A loop tyrosine stands out at the binding site of this target, a YdhG-like domain-containing protein from Actinomycetota: all three binding loops (CDRs) of the starting nanobody touch it.

Target sequence: MGTIDDYLDRLGPEQRAPLQRVVDVARRIAPDAEEGTSYGMPALRLGGRPLIGITASAQHLSVFPFSPAVVEAVAPDLPGFSLSKGTIRFTAEQPVPDAVVERLVTLRRAELEG

Starting nanobody: EVQLVESGGGVVQPGRSLRLSCAASGFTEGFGAMHWVRQAPGKGLEWIGNIYLLGNTEYNPSLKSLVTISRDDSTNTLYLQMNSLRAEDTAIYYCAREDGFNEEIPDYLKRLDYWGKGTLVTVSS

Predicted complex (target, then binder):
């Protein structure tokens, strides 16, 4: 069992489903990534480095590409979302679109492989 | 901007316990851990431990049995609980934060981007 699967199993369905969707898209883009822990959170890792991380709180959901450059690159496609350096916050009502998840994972993978 | 303010230092007798606080403000982002570090008189910086976003902690193995790090997210306050204090625990204690972009750097002290001004703890009879 992996860190992401264990984390998601502890969530209610309204938080689990949108986070599972992010993870599913990320696994499709990076099928060689493995589950692990980065910065104390469940993460997909590629070559021992963090690809993406996820969390849920009472207020929102988060996906972490662990890269300010990646967040900045996708920010024009995320109007109305709360963004920080290396963090994208979303909700079940306003999920990150699959195409944007694909792009952020693709960009982060390129950073890790370059 | 980002501010970290430590409090709770002072003079304490050996064998006693002390809890330090760190009030954090101006933090809006990040996945980086919060840390406690100390510097005894005439010595270098010594990393004590950290606490991550989800509450996981890591400790300097030499100090693990003596300290506990915790956080209250509602007040944005970091705590360091120290037990069985000894004269050698006399030091300036700092809270510090990393931005979280330096995970590959093995030395935790080199990851720390923001530092408080410190609070002095003197363990003396």
């Amino acid at each position: 069992m992996g860190t992401i699967d264990d984390y998601l199993d502890r969530l209610g369905p309204e938080q689990r489903a949108p986070l599972q969707r992010v993870v599913d898209v990320a696994r499709r883009i990076a099928p060689d990534a493995e589950e692990g822990t980065s910065y104390g959170m469940p993460a997909l890792r590629l070559g021992g480095r963090p690809l993406i991380g996820i969390t849920a709180s009472a207020q929102h959901l988060s996906v972490f590409p662990f890269s300010p450059a990646v967040v900045e690159a996708v920010a024009p496609d995320l109007p109305g979302f709360s963004l920080s350096k290396g963090t994208i916050r979303f909700t079940a009502e306003q999920p990150v679109p699959d195409a944007v998840v694909e792009r952020l994972v693709t960009l982060r993978r390129a950073e890790l492989e370059g | 901007e980002v501010q970290l303010v430590e409090s709770g230092g002072g003079v304490v007798q050996p064998g006693r316990s002390l809890r330090l606080s760190c009030a954090a403000s101006g933090f809006t982002e990040g996945f980086g851990a919060m840390h406690w570090v100390r510097q005894a008189p005439g010595k270098g910086l010594e990393w004590i431990g950290n606490i991550y976003l989800l509450g996981n902690t890591e400790y300097n193995p030499s100090l693990k049995s003596l300290v506990t790090i915790s956080r209250d997210d509602s007040t944005n306050t970091l705590y360091l609980q120290m037990n069985s204090l000894r004269a050698e625990d006399t030091a300036i204690y700092y809270c510090a934060r990393e931005d979280g972009f330096n995970e590959e750097i093995p030395d935790y002290l080199k990851r720390l981007d923001y530092w408080g001004k410190g609070t002095l703890v003197t363990v003396s009879s």

Every structure and binding verdict here comes from computation rather than experiment. Numbering runs sequentially along each chain, not by an antibody scheme, making that tyrosine Tyr39. Each round makes one substitution in the current lead, initially the starting nanobody.

## Round 1: p.Tyr52His

Q: Is p.Tyr52His a predicted improvement over the current lead?

A: No, it's a step backward. The binder's Tyr52, in CDR2, rests against target Tyr39 and Gly40. Histidine yields no reliable pose, perhaps because its smaller, more polar ring covers this loop less well. Tyrosine stays.

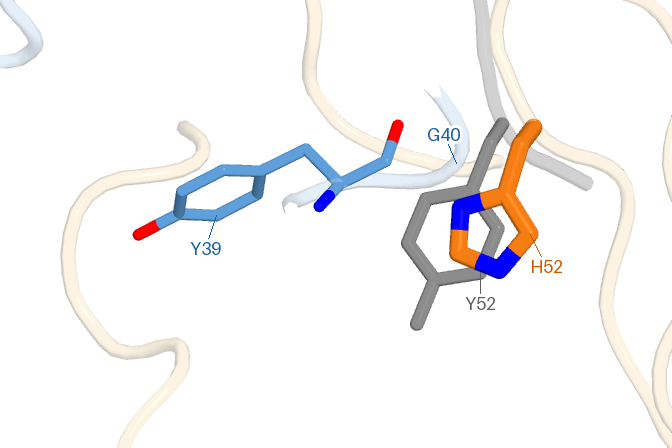
Binder substitution p.Tyr52His, with the old side chain gray, the new one orange, and target Tyr39 and Gly40 blue. These views use one predicted model apiece and draw its polar contacts as dashes; the discussion ignores those that don't recur across predictions.

## Round 2: p.Glu103Ser

Q: Weaker or stronger in the prediction: the binder with p.Glu103Ser?

A: Much weaker. In CDR3, Glu103 makes a backbone hydrogen bond to target Tyr39, contacts Tyr39 and Pro50, and forms a salt bridge with Arg45. The serine variant cannot be placed confidently, plausibly for lack of glutamate's reach and charge, and is dropped.

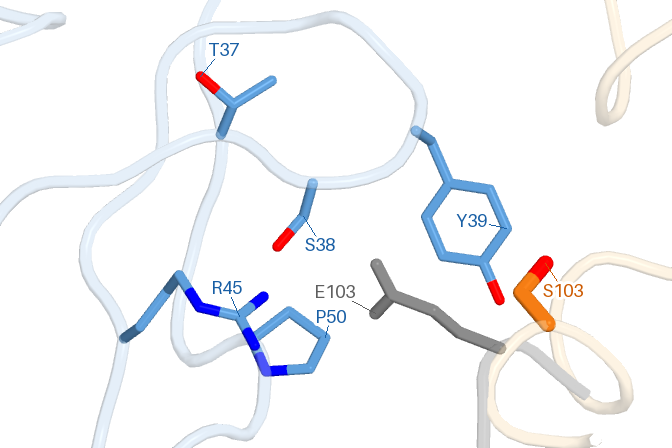
The p.Glu103Ser variant overlaid on the earlier pose, with target Tyr39, Arg45 and Pro50.

## Round 3: p.Glu29Tyr

Q: Is the p.Glu29Tyr variant expected to be a stronger binder?

A: No, a weaker one. Glu29, in CDR1, only grazes target Ser84, Lys85 and Arg89, and tyrosine leaves the pose uncertain. Direct contacts explain little, though a negative charge may suit those basic neighbours. Glutamate stays.

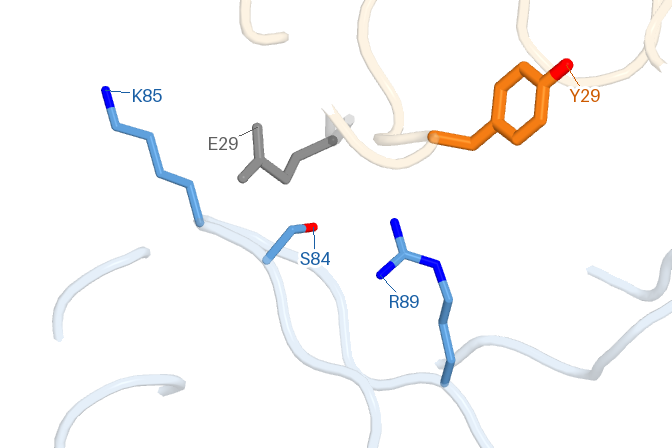
Substitution p.Glu29Tyr beside target Ser84, Lys85 and Arg89.

## Round 4: p.Leu53Tyr

Q: Does p.Leu53Tyr improve on the current lead's modelled binding?

A: No, it loses ground. Leu53, in CDR2, makes a nonpolar contact with target Phe64. No dependable pose emerges with tyrosine, which may be too bulky or polar here. Leucine is kept.

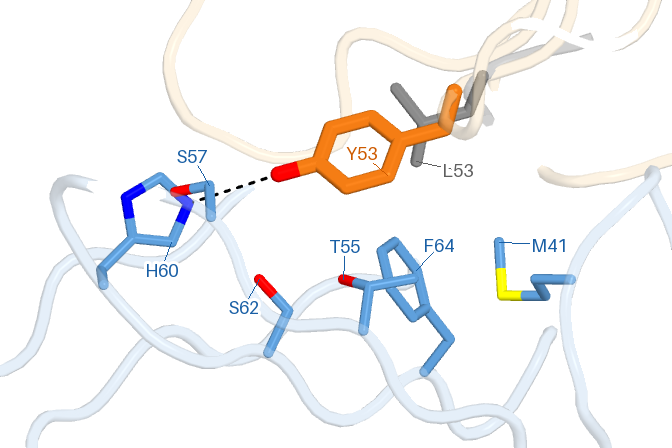
Substitution p.Leu53Tyr with target Met41, Thr55, His60 and Phe64.

## Round 5: p.Tyr52Ala

Q: Is predicted binding weaker or stronger with p.Tyr52Ala?

A: Far weaker. Alanine removes the binder ring that lies against target Tyr39 and Gly40, and the pose becomes doubtful. A methyl group probably cannot replace that broad surface. The lead is unchanged.

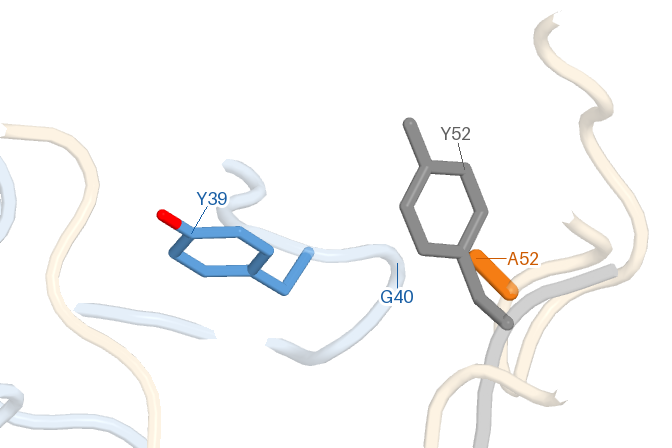
Substitution p.Tyr52Ala beside target Tyr39 and Gly40.

## Round 6: p.Gly100Val

Q: Does p.Gly100Val make a stronger binder in the model?

A: No, a much weaker one. Gly100, in CDR3, hydrogen-bonds through its backbone to target Tyr39. Valine gives no trustworthy pose; its branched side chain may crowd the interface or restrict the loop's shape. Glycine stays.

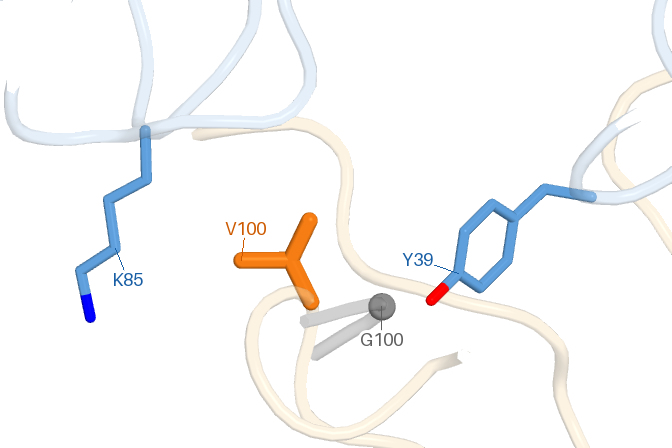
The p.Gly100Val variant overlaid on the earlier pose, with target Tyr39 and Lys85.

## Round 7: p.Asn102Leu

Q: Is p.Asn102Leu a computed improvement over the current lead?

A: No, it's a large step backward. Asn102, in CDR3, merely brushes target Tyr39, and the leucine variant has no clear placement. So light a contact does not explain the loss. Asparagine is retained.

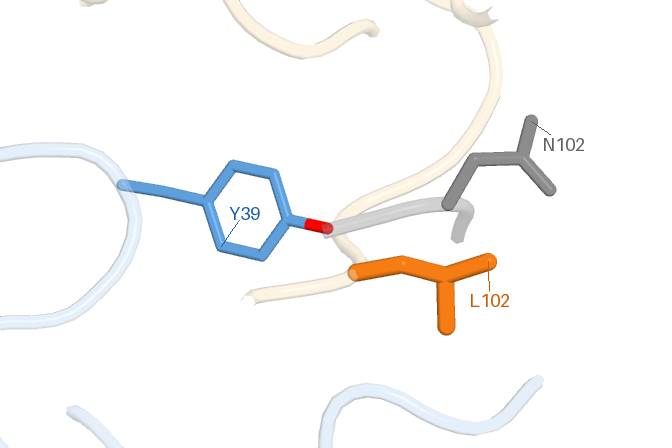
The p.Asn102Leu variant laid onto the earlier pose, with target Tyr39.

## Round 8: p.Asn102Phe

Q: Weaker or stronger, as modelled: the binder with p.Asn102Phe?

A: Much weaker. Again, a glancing contact with target Tyr39 gives way to an unreliable pose. Both hydrophobic replacements fare badly, suggesting that the small, polar asparagine supports the shape of CDR3. The lead stands.

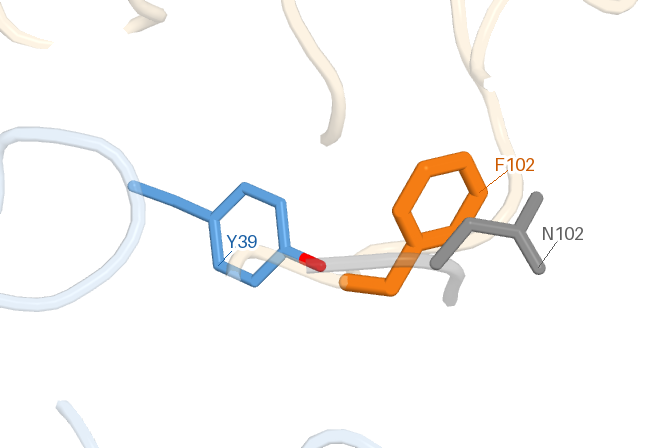
The p.Asn102Phe variant laid onto the earlier pose, with target Tyr39.

## Round 9: p.Tyr52Val

Q: Is the p.Tyr52Val variant predicted to bind more strongly?

A: No, far more weakly. With valine replacing the ring against target Tyr39 and Gly40, the pose is unresolved. Histidine costs less than alanine or valine, so a flat aromatic surface seems to matter. Tyrosine remains.

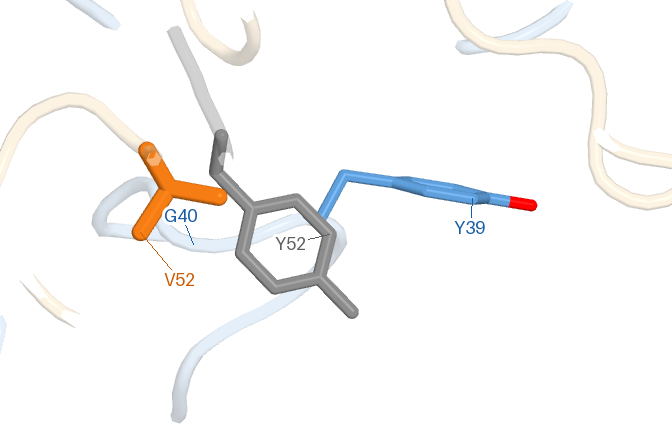
Substitution p.Tyr52Val beside target Tyr39 and Gly40.

## Round 10: p.Leu53Gly

Q: Is p.Leu53Gly expected to improve on the current lead?

A: No, it's a major setback. Glycine removes the binder side chain touching target Phe64, and no convincing pose results. Lost nonpolar contact and a floppier CDR2 could both contribute. The variant is discarded.

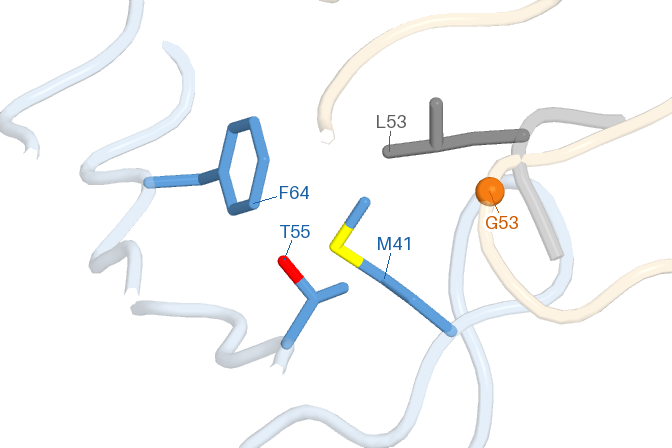
Substitution p.Leu53Gly with target Met41, Thr55 and Phe64.

## Round 11: p.Phe31Asp

Q: Weaker or stronger in the prediction: the binder with p.Phe31Asp?

A: Much stronger. Phe31, in CDR1, lies against target Tyr39, Met41, Phe64, Phe66 and Gly86. Aspartate instead forms a hydrogen bond with target His60 and a salt bridge with Arg89, and the pose shifts.

Binder Leu53, Leu54 and Phe101 gain contacts with target Thr55, Tyr7 and Tyr39, respectively. Binder Gly100 loses its hydrogen bond to Tyr39, and Phe101 leaves target Pro68 and Lys85. The new polar pairing probably anchors a better overall fit, so even a well-packed residue can be worth replacing. This variant becomes the current lead.

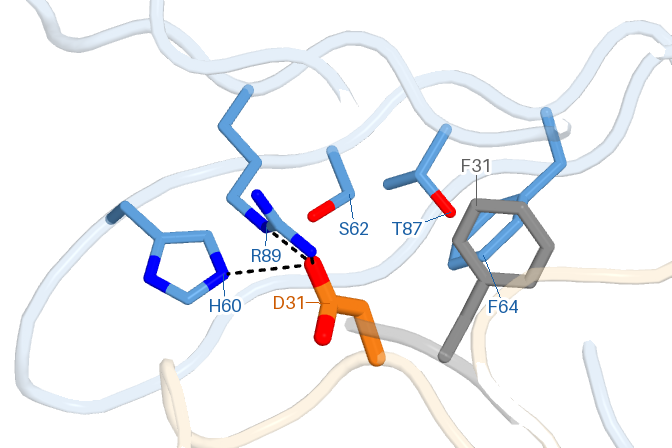
Substitution p.Phe31Asp, with the old binder laid onto the new pose, near target His60, Phe64 and Arg89.

## Round 12: p.Asn102Tyr

Q: Is the p.Asn102Tyr variant a stronger binder in the model?

A: No, it's much weaker. In the shifted pose, binder Asn102 touches target Pro68. Tyrosine keeps that contact, reaches Phe66 and Lys85, and makes a backbone hydrogen bond to Tyr39. However, binder Asp31 loses its bond to target His60, and binder Tyr52 leaves Gly40. Accommodating the larger residue apparently disturbs the other loops. Asparagine stays.

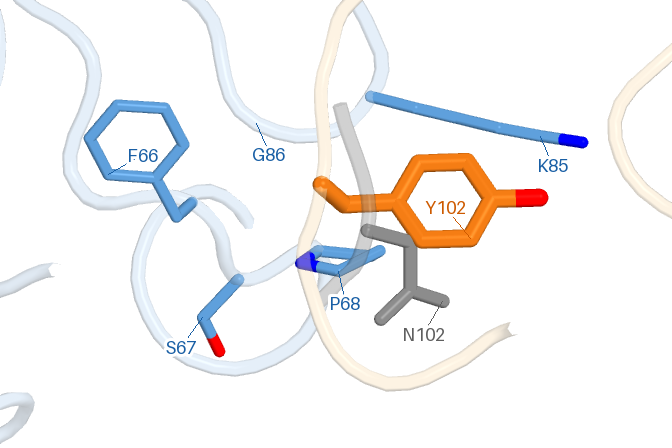
Substitution p.Asn102Tyr with target Phe66, Pro68 and Lys85.

## Round 13: p.Asp31Met

Q: Is p.Asp31Met a predicted improvement over the current lead?

A: No, it's a large step backward. Uncharged methionine cannot reproduce aspartate's pairing with target His60 and Arg89, and its pose is uncertain. Both phenylalanine and methionine trail aspartate, suggesting that this patch prefers a carboxylate to hydrophobic bulk. Aspartate is kept.

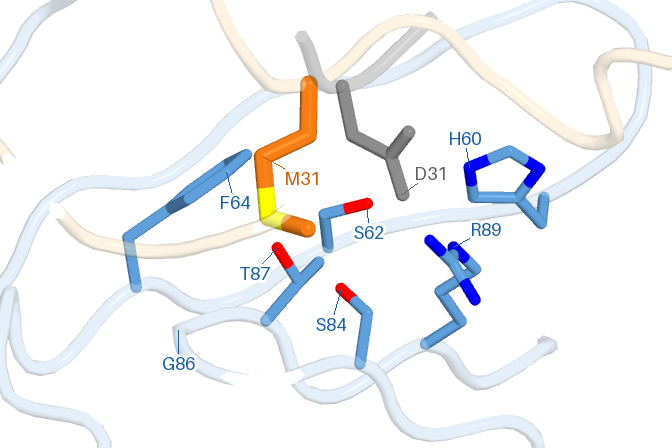
The p.Asp31Met variant overlaid on the earlier pose, with target His60, Phe64 and Arg89.

## Round 14: p.Asn56Ala

Q: Is computed binding weaker or stronger with p.Asn56Ala?

A: Neither; it's about the same. Asn56, in CDR2, sits against target Gly40, which alanine scarcely reaches. That contact seems to contribute little. The substitution is not carried forward.

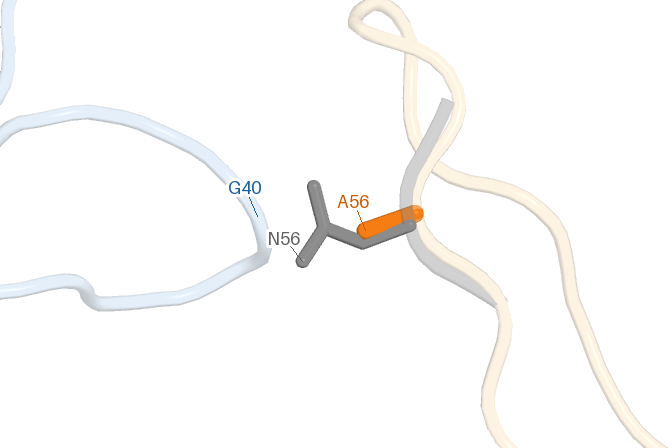
Substitution p.Asn56Ala beside target Gly40.

## Round 15: p.Gly100Tyr

Q: Is the p.Gly100Tyr variant expected to be a stronger binder?

A: No, a weaker one. Binder Gly100 skims target Gly86 and Thr87, whereas tyrosine presses against Pro68 and Lys85. Binder Asp99 gains packing and a salt bridge with Lys85, and Asp31 switches its hydrogen bond from target His60 to Ser84. Meanwhile, binder Asn102 leaves Pro68, and Glu103 loses its backbone bond to target Phe66. As with valine, added bulk may distort CDR3. Glycine stays.

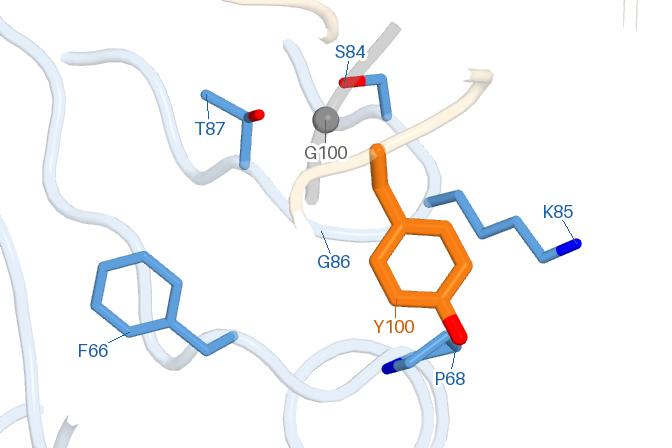
Substitution p.Gly100Tyr with target Pro68, Lys85, Gly86 and Thr87.

## Round 16: p.Leu53Ile

Q: Does p.Leu53Ile improve on the current lead's modelled binding?

A: Yes, it's an improvement. Binder Leu53 now rests on target Thr55, while isoleucine touches both Thr55 and Phe64. The two are equal in size, so branching nearer the backbone probably fits this strand surface better. The substitution is adopted.

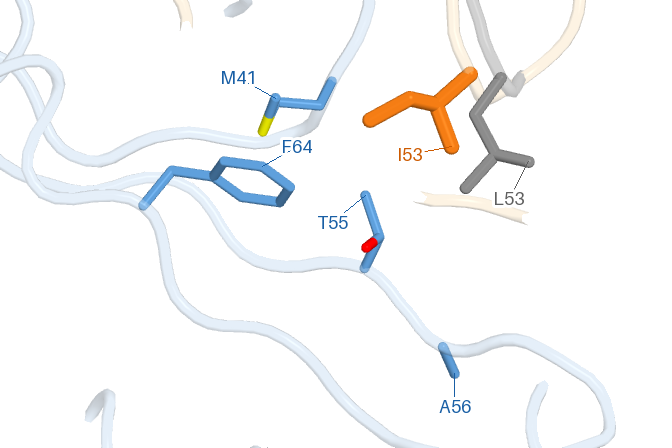
Substitution p.Leu53Ile with target Met41, Thr55, Ala56 and Phe64.

## What this target wants

The best design carries p.Phe31Asp and p.Leu53Ile, and is predicted to bind far better than the start, with a confidently modelled interface.

Final nanobody: EVQLVESGGGVVQPGRSLRLSCAASGFTEGDGAMHWVRQAPGKGLEWIGNIYILGNTEYNPSLKSLVTISRDDSTNTLYLQMNSLRAEDTAIYYCAREDGFNEEIPDYLKRLDYWGKGTLVTVSS

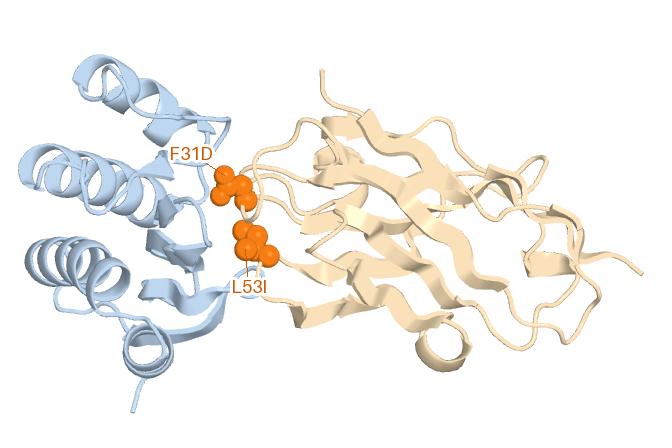
The whole final complex, with the target pale blue, the binder pale orange, and binder Asp31 and Ile53 as orange spheres.

In CDR1, the predictions favor aspartate at 31, facing target His60 and Arg89, and glutamate over tyrosine at 29. In CDR2, they favor tyrosine at 52 against target Tyr39 and Gly40, and a compact, branched hydrophobe at 53, with isoleucine the best tried. Position 56 tolerates alanine.

In CDR3, they favor glycine at 100, asparagine at 102 and glutamate at 103, which in the final model forms salt bridges with target Arg49 and Arg108. Binder Phe101 covers target Tyr39, Met41, Phe64 and Phe66, and binder Leu54 meets Tyr7, Met41 and Thr55. Binder Glu104 and Asp113 pair with target Arg49 and Lys85, respectively. Positions 54, 101, 104 and 113 are never varied, so their importance is inferred from contacts alone.

Overall, the predictions favor a fitted nonpolar core bordered by acidic side chains. They argue against hydrophobes at 31, smaller residues at 52 or 103, glycine or tyrosine at 53, and added bulk at 100 or 102, even when it brings new contacts.